Biochemist: How does a binder grip a surface that offers mostly carboxylates and bare backbone? That is the problem at this site on the bacterial nucleoid-associated protein Amet_4780.

The target sequence is MAKKGFPGMGGAPNMNNMMKQVQKMQKDMEKTQAALEEKEVEASAGGGAITVKVSGKKEVISIEIKPEVVDPEDVEMLQDLIMAAVNEAMRGAEEMVSKEMGKVTGGMNIPGLF

The starting nanobody is QVQLQESGGGLVQAGGSLRLSCAASGSISSIYQMGWYRQAPGKQREFVAISLGESDYPAGSVKGRFTISRDNAKNTVYLQMNSLEPEDTAVYYCNVEYLGTNYWGQGTQVTVSA

Here is the predicted structure of the unmutated complex.
């Protein structure tokens, strides 16, 4: 282990600290993204007749439909109810991701300084 | 915050008509979903009709007898109930979904005598 008054190559310990900070932030962002992918957001349409769950990676997990809104003579109603619930669930998931990622990046506007 | 106020319920003989109204108030700009639900004693709440933007859908069980409509300028939804039957006796609830939150009115009693 070579020592010339500092640990490290080239005598630039502030550069090493900067790279460690960037790596830590990148790891924190990766952990947050992975956790968000496992979270669920729920939305409904028709007073709860249709309930949709989506994940934080915007995949539809489930659609629950009460039989009272399933009318073979009115498929358009069912389609519109499903779309309303899915679109609201997707909006909620986008909002959740934006909020949680904002907590990780708060105070660091340019993390790519490396 | 959304507050809902139903009106127009009452006692009517079979074959008669009633018109329900529900006014939404509070800090709201526009409402996509407005609907009507009912609950008879000892039964679960049941879908009656929904208005989704410019598309209006009665439930299959009341199709041809009940018509939903809305006045967007007043944030008010209406339910015109014709050819009423004793089986239509229930408390009728207004529902609004606004920005991911379901709001319910206190209900208005409709009683249909033979």
């Amino acid at each position: 282990m070579a020592k010339k008054g500092f640990p490290g190559m080239g005598g630039a310990p502030n550069m090493n600290n900067m790279m460690k900070q960037v790596q830590k932030m990148q790891k924190d962002m990766e952990k947050t993204q992975a956790a968000l992918e496992e979270k669920e957001v729920e939305a409904s349409a028709g007073g709860g007749a249709i309930t949709v769950k989506v994940s934080g990676k915007k995949e539809v997990i489930s659609i629950e439909i009460k039989p009272e809104v399933v009318d073979p003579e009115d498929v358009e109603m069912l389609q519109d109810l499903i779309m309303a619930a899915v679109n609201e669930a997707m909006r909620g998931a986008e909002e959740m991701v934006s909020k949680e990622m904002g907590k990780v990046t708060g105070g660091m506007n340019i993390p790519g300084l490396f | 915050q959304v507050q809902l106020q139903e009106s127009g319920g009452g006692l009517v003989q079979a074959g008669g008509s009633l018109r329900l109204s529900c006014a939404a108030s509070g800090s709201i700009s526009s409402i996509y979903q407005m609907g009507w639900y009912r609950q008879a004693p000892g039964k679960q709440r049941e879908f009656v009709a929904i208005s989704l933007g410019e598309s209006d859908y009665p439930a299959g069980s009341v199709k041809g007898r009940f018509t939903i409509s809305r006045d967007n300028a007043k944030n008010t939804v209406y339910l015109q109930m014709n050819s009423l039957e004793p089986e239509d006796t229930a408390v009728y609830y207004c529902n609004v979904e606004y920005l991911g939150t379901n709001y319910w009115g206190q209900g208005t009693q409709v009683t249909v005598s033979a």

Structural biologist: The site pairs acidic helices, which also expose Met77 and Leu81, with a strand running into a glycine loop, Gly46 to Gly48. The nanobody starts with CDR2 against the helical part and framework residues against the loop. Every structure and ranking here is a computer prediction, with no assay behind it. Numbering runs sequentially along each chain, without an antibody scheme, and the template is the best design so far.

Biochemist: What happens in the first trial, with L52M and Y57W in CDR2?

Structural biologist: The pair ranks far worse. In the template, Leu52 rests against the target's Asp80 and Leu81, while Tyr57 lies across Asp74, Glu76, Met77 and Asp80 and hydrogen-bonds to Asp80. The variant cannot be placed reliably. A longer chain and a larger ring may crowd the helix, but neither can be blamed individually.

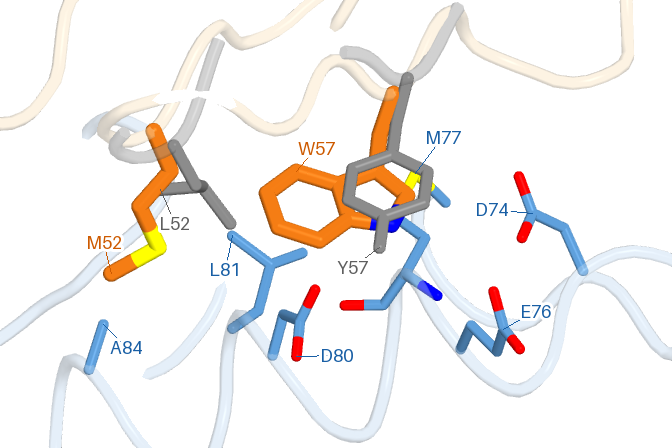
L52M and Y57W laid onto the earlier pose near target Met77, Asp80 and Leu81, with old side chains gray, new ones orange and target residues blue. Dashes in these pictures mark polar contacts in a single prediction; some don't hold up in repeat predictions, and the text doesn't count them.

Biochemist: And L52Y alone?

Structural biologist: It also ranks far worse, with no dependable binding arrangement. Leucine's compact, branched side chain fits beside the target's Asp80 and Leu81, where a rigid phenol is plausibly too large.

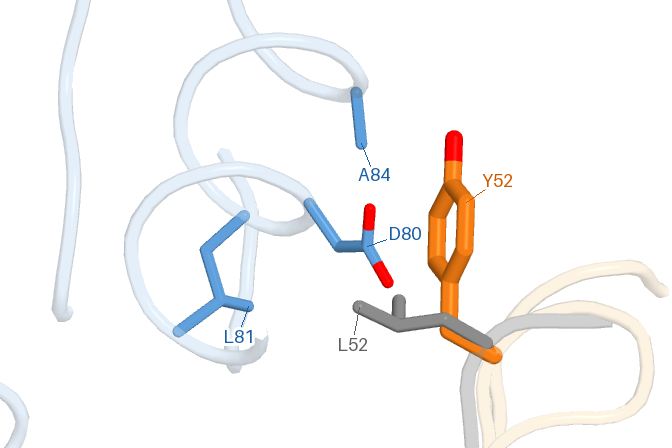
L52Y laid onto the earlier pose beside target Asp80, Leu81 and Ala84.

Biochemist: What about Y57N?

Structural biologist: That ranks worse, and its placement is uncertain. Asparagine can donate a hydrogen bond, but it probably cannot replace the broad face that tyrosine presents to the target's Glu76 and Met77. The starting design remains the template.

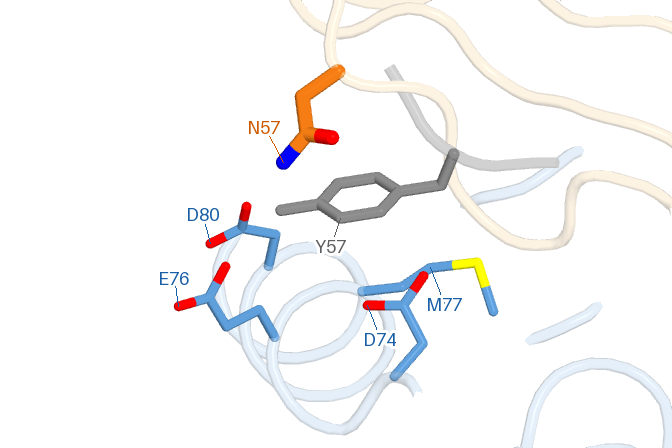
Y57N laid onto the earlier pose near target Asp74, Glu76, Met77 and Asp80.

Biochemist: How does E97Y in CDR3 fare?

Structural biologist: It ranks far better and becomes the template. Glu97 only grazes the target's Ser44, Ala45 and Glu88. Tyr97 settles against Ala43, Ser44 and Glu88 and hydrogen-bonds to the Ser44 backbone. The likely benefit is that a ring covers the strand's small residues while a negative charge leaves an acidic neighborhood. Elsewhere, the binder's Lys63 gains a salt bridge to Asp74.

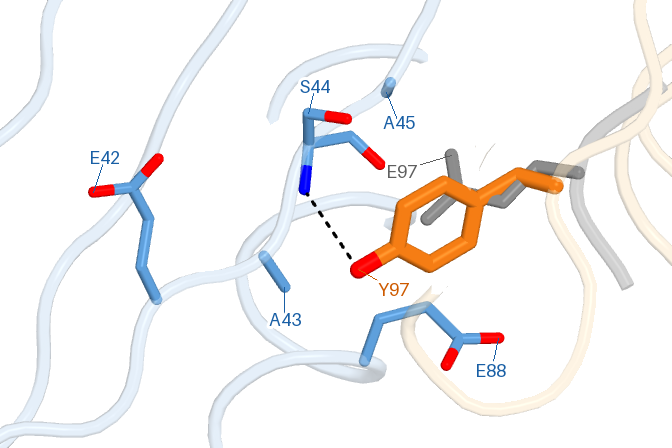
E97Y beside target Ala43, Ser44, Ala45 and Glu88.

Biochemist: What comes of S55Y in CDR2 with N102R in CDR3?

Structural biologist: Together they rank far worse, so neither is kept. Ser55 only brushes the target's Asp80, whereas Asn102 hydrogen-bonds to Ser44. Both replacements are bulkier, and the complex no longer has a trustworthy structure. Crowding or loss of that bond could be responsible, but the trial cannot separate the mutations.

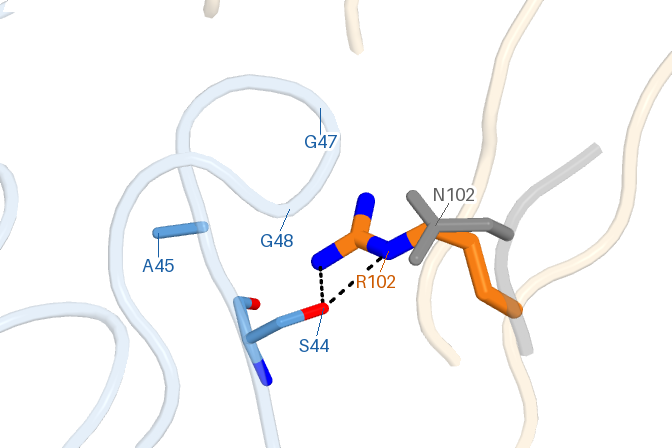
N102R near target Ser44, Ala45, Gly47 and Gly48.

Biochemist: And Y57L?

Structural biologist: Leucine ranks far worse, leaving the binder's position unresolved. It is hydrophobic, but has neither tyrosine's flat face for the target's Glu76 and Met77 nor its hydroxyl for Asp80. Hydrophobicity alone seems insufficient here.

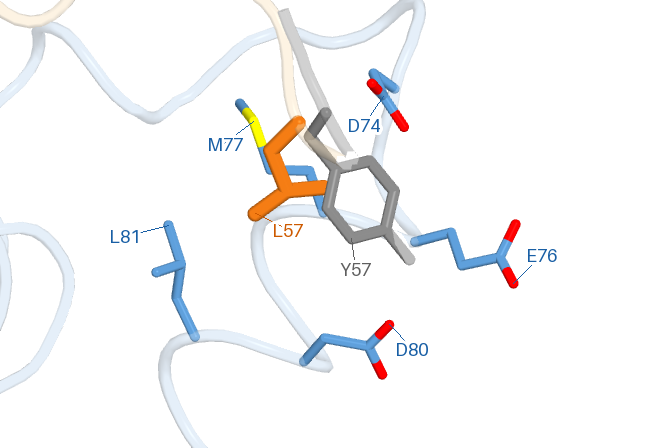
Y57L laid onto the earlier pose near target Glu76, Met77, Asp80 and Leu81.

Biochemist: What does Y57H do?

Structural biologist: The ranking is about the same, and the template keeps tyrosine. His57 no longer reaches the target's Asp74, but it still lies against Glu76, Met77 and Asp80 and preserves the hydrogen bond to Asp80. A smaller aromatic ring apparently does the job.

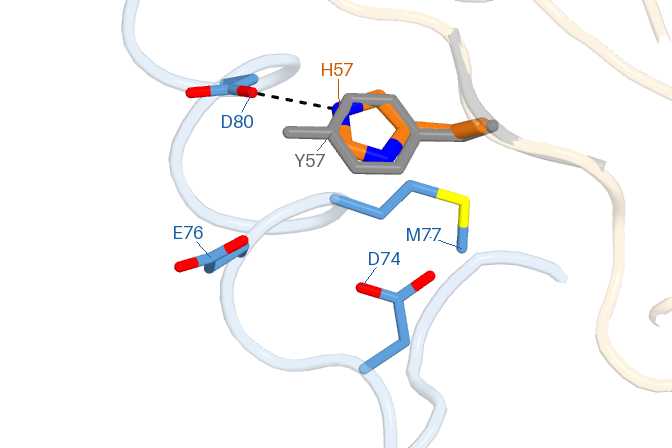
Y57H against target Asp74, Glu76, Met77 and Asp80.

Biochemist: How about S55K with G100R in CDR3?

Structural biologist: This pair ranks better, and both mutations enter the template. Where Ser55 hardly meets the target, Lys55 forms salt bridges with Glu76 and Asp80. Gly100 has no consistent contact by this stage, while Arg100 lies along Ala43, Glu88 and Gly92 and pairs its charge with Glu88 and Glu95. The binder's Asn102 also gains contact with Gly47, and Tyr97 loses Glu88. Long, positive side chains plausibly suit these acidic patches, though the credit cannot be divided.

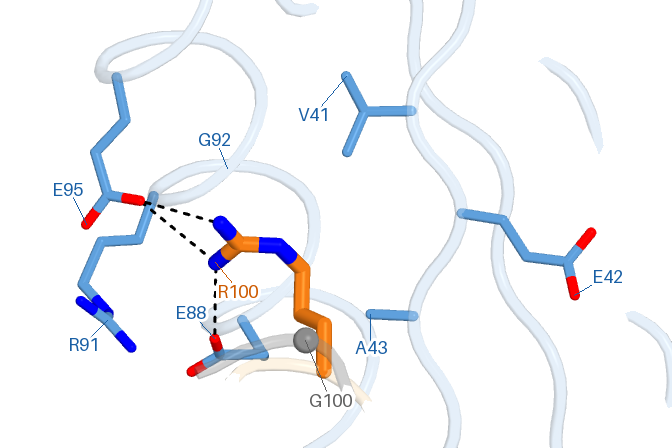
G100R among target Ala43, Glu88, Gly92 and Glu95.

Biochemist: And N95F, at the base of CDR3?

Structural biologist: It ranks better and is carried forward. Asn95 scarcely reaches the target's Gly47, whereas Phe95 covers Gly46 and Gly47. Glycines leave their backbone exposed, so a flat ring can approach closely. That seems to outweigh the binder's Tyr37 giving up its packing and hydrogen bond with Gly47.

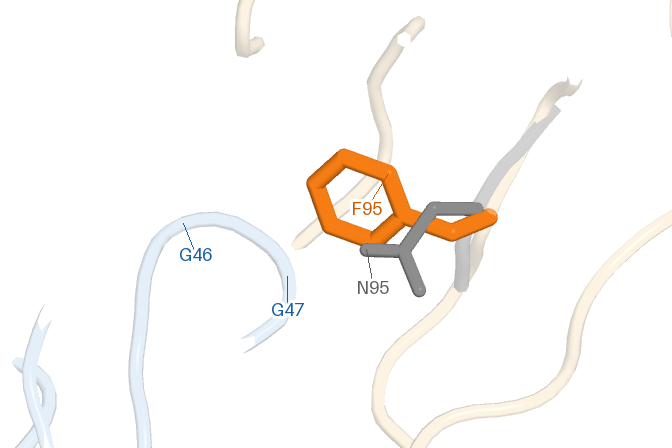
N95F beside target Gly46 and Gly47.

Biochemist: Where does Y57P land?

Structural biologist: It ranks worse. Pro57 keeps none of tyrosine's steady contacts with the helix. The binder's Leu52 also loses Leu81, and Lys63 loses its salt bridges to Asp71 and Asp74. Tyr32 and Tyr97 pick up the target's Ala84 and Glu88, respectively, but apparently not enough to compensate. Proline lacks an aromatic face and may also distort CDR2.

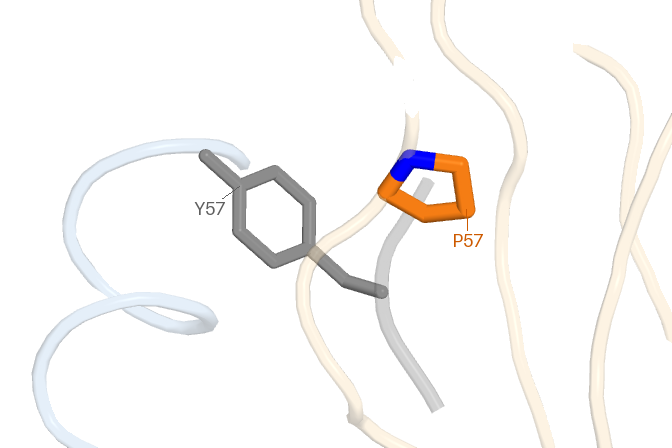
Y57P with the old binder laid onto the new pose, where no target residue is close enough to be drawn.

Biochemist: And Y57F?

Structural biologist: The ranking is essentially unchanged, so Tyr57 stays. Phe57 loses the hydrogen bond to the target's Asp80 and the contact with Asp74, yet still covers Glu76, Met77 and Asp80. Taken with histidine, this suggests that the flat ring matters more than the hydrogen bond.

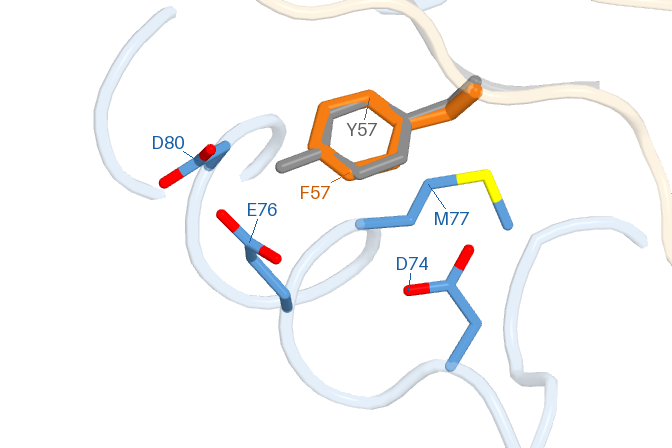
Y57F against target Asp74, Glu76, Met77 and Asp80.

Biochemist: What about Q33F in CDR1, combined with K55S?

Structural biologist: The combination ranks far worse. In the template, Gln33 touches the target's Ala45 and hydrogen-bonds to the backbone of Ser44 and Gly46, while Lys55 pairs with Asp80. Phenylalanine's ring cannot make those bonds, serine cannot make that salt bridge, and no credible complex emerges. Either loss could matter.

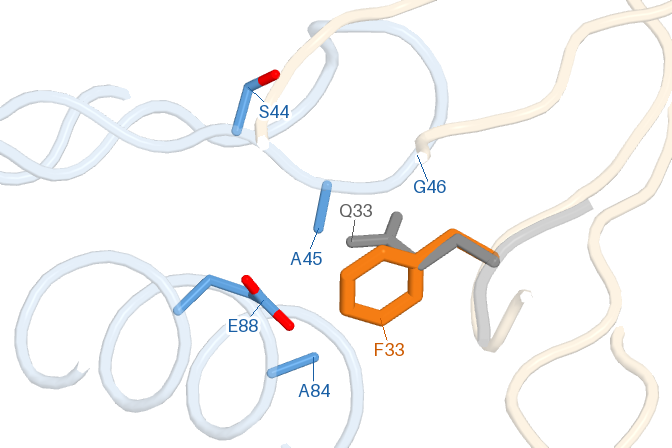
Q33F near target Ser44, Ala45 and Gly46.

Biochemist: How does R100I compare?

Structural biologist: Isoleucine ranks worse. Arginine's salt bridges to the target's Glu88 and Glu95 disappear, and Ile100 only skims Glu42, Ala43 and Glu88, although the binder's Tyr97 regains Glu88. This single mutation supports keeping Arg100, probably for both its reach and its charge.

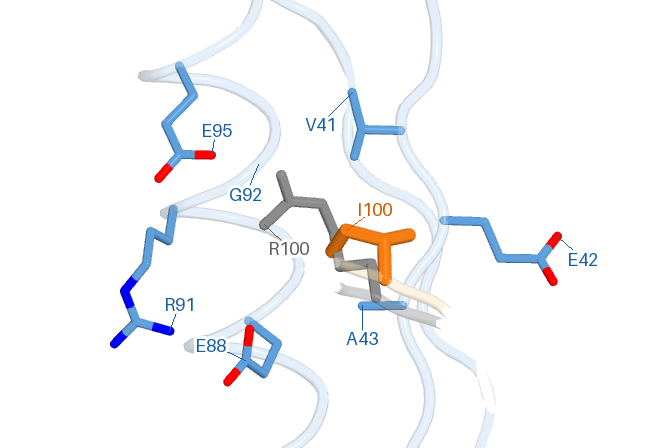
R100I near target Glu42, Ala43, Glu88 and Glu95.

Biochemist: And Y97K?

Structural biologist: It ranks worse. Lys97 keeps the hydrogen bond to the target's Ser44 backbone and adds one to the serine's side chain, plus a salt bridge to Glu88. But the ring's packing against Ala43 and Ser44 is gone. Across the binder, Ile50 gains Gly46, while Gln33 loses its bond to Ser44, Arg100 loses Ala43, and Lys63 loses Asp74. Covering the strand seems more valuable here than pairing charges.

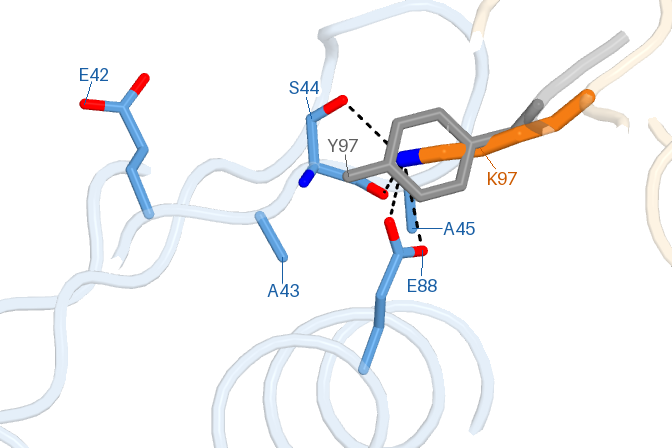
Y97K beside target Ala43, Ser44 and Glu88.

Biochemist: What is the result for L52K?

Structural biologist: Lysine ranks worse here too. It forms a salt bridge with the target's Asp80 and touches Ala84, but gives up leucine's contact with Leu81. The binder's Ile50 gains Gly46, while Gln33 loses its bond to Ser44 and Tyr97 loses Ala43. Since the binder's Lys55 already pairs with Asp80, another charge may be worth less than a snug hydrophobic fit.

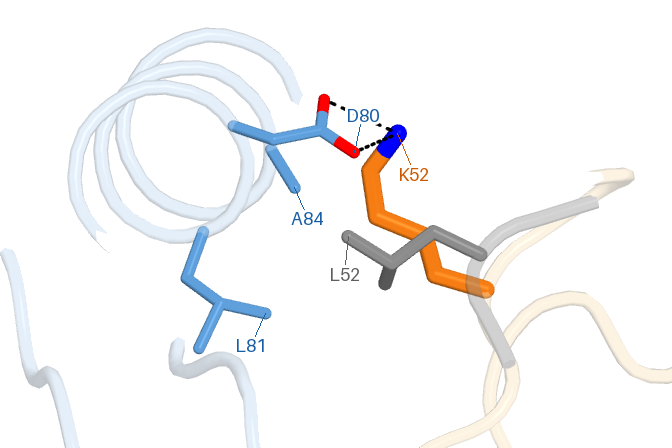
L52K beside target Asp80, Leu81 and Ala84.

Biochemist: And L52N with Y57L?

Structural biologist: That variant ranks far worse and has no convincing placement. It replaces both the leucine against the target's Leu81 and the ring over Met77. Y57L alone ranks far worse on an earlier template, so this says little about asparagine itself.

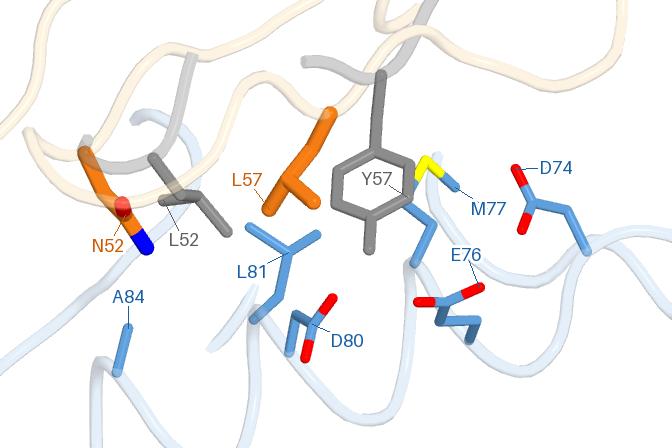
L52N and Y57L near target Glu76, Met77, Asp80 and Leu81.

Biochemist: Which design is best overall?

Structural biologist: The one carrying S55K, N95F, E97Y and G100R. It ranks far better than the start, and its interface is predicted with confidence.

Its sequence is QVQLQESGGGLVQAGGSLRLSCAASGSISSIYQMGWYRQAPGKQREFVAISLGEKDYPAGSVKGRFTISRDNAKNTVYLQMNSLEPEDTAVYYCFVYYLRTNYWGQGTQVTVSA

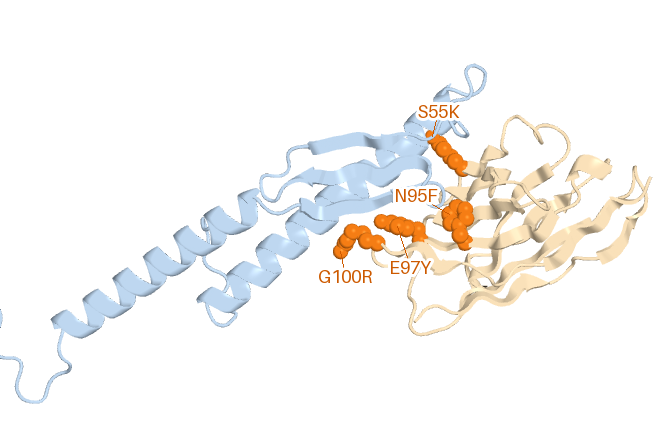
The whole final complex, with the target pale blue, the binder pale orange and side chains that differ from the start as orange spheres.

Biochemist: So what does this target want from a binder?

Structural biologist: The predictions favor close-fitting side chains in the middle and positive charges toward the acidic edges. On the helix, the binder needs a modest aromatic ring at 57, whether tyrosine, histidine or phenylalanine, and a compact hydrophobe like Leu52 against the target's Leu81. The binder's Phe47 and Ile50 extend that patch, though neither is varied.

Along the target's strand and glycine loop, the predictions favor rings at binder positions 95 and 97. Gln33, Tyr37 and Asn102 supply hydrogen bonds there, and Trp104 rests on Gly47, but their individual worth is untested. Around these, the binder's Arg100 meets Glu88 and Glu95, Lys55 meets Asp80, and Lys63 meets Asp71 and Asp74. Of those charges, only Arg100 is tested alone.

The rankings argue against tyrosine at 52, nonaromatic residues at 57, glutamate at 97 and a short hydrophobe at 100. They also warn against trading packing for a salt bridge: even on this acidic target, lysine at 52 or 97 finds a carboxylate and still ranks worse.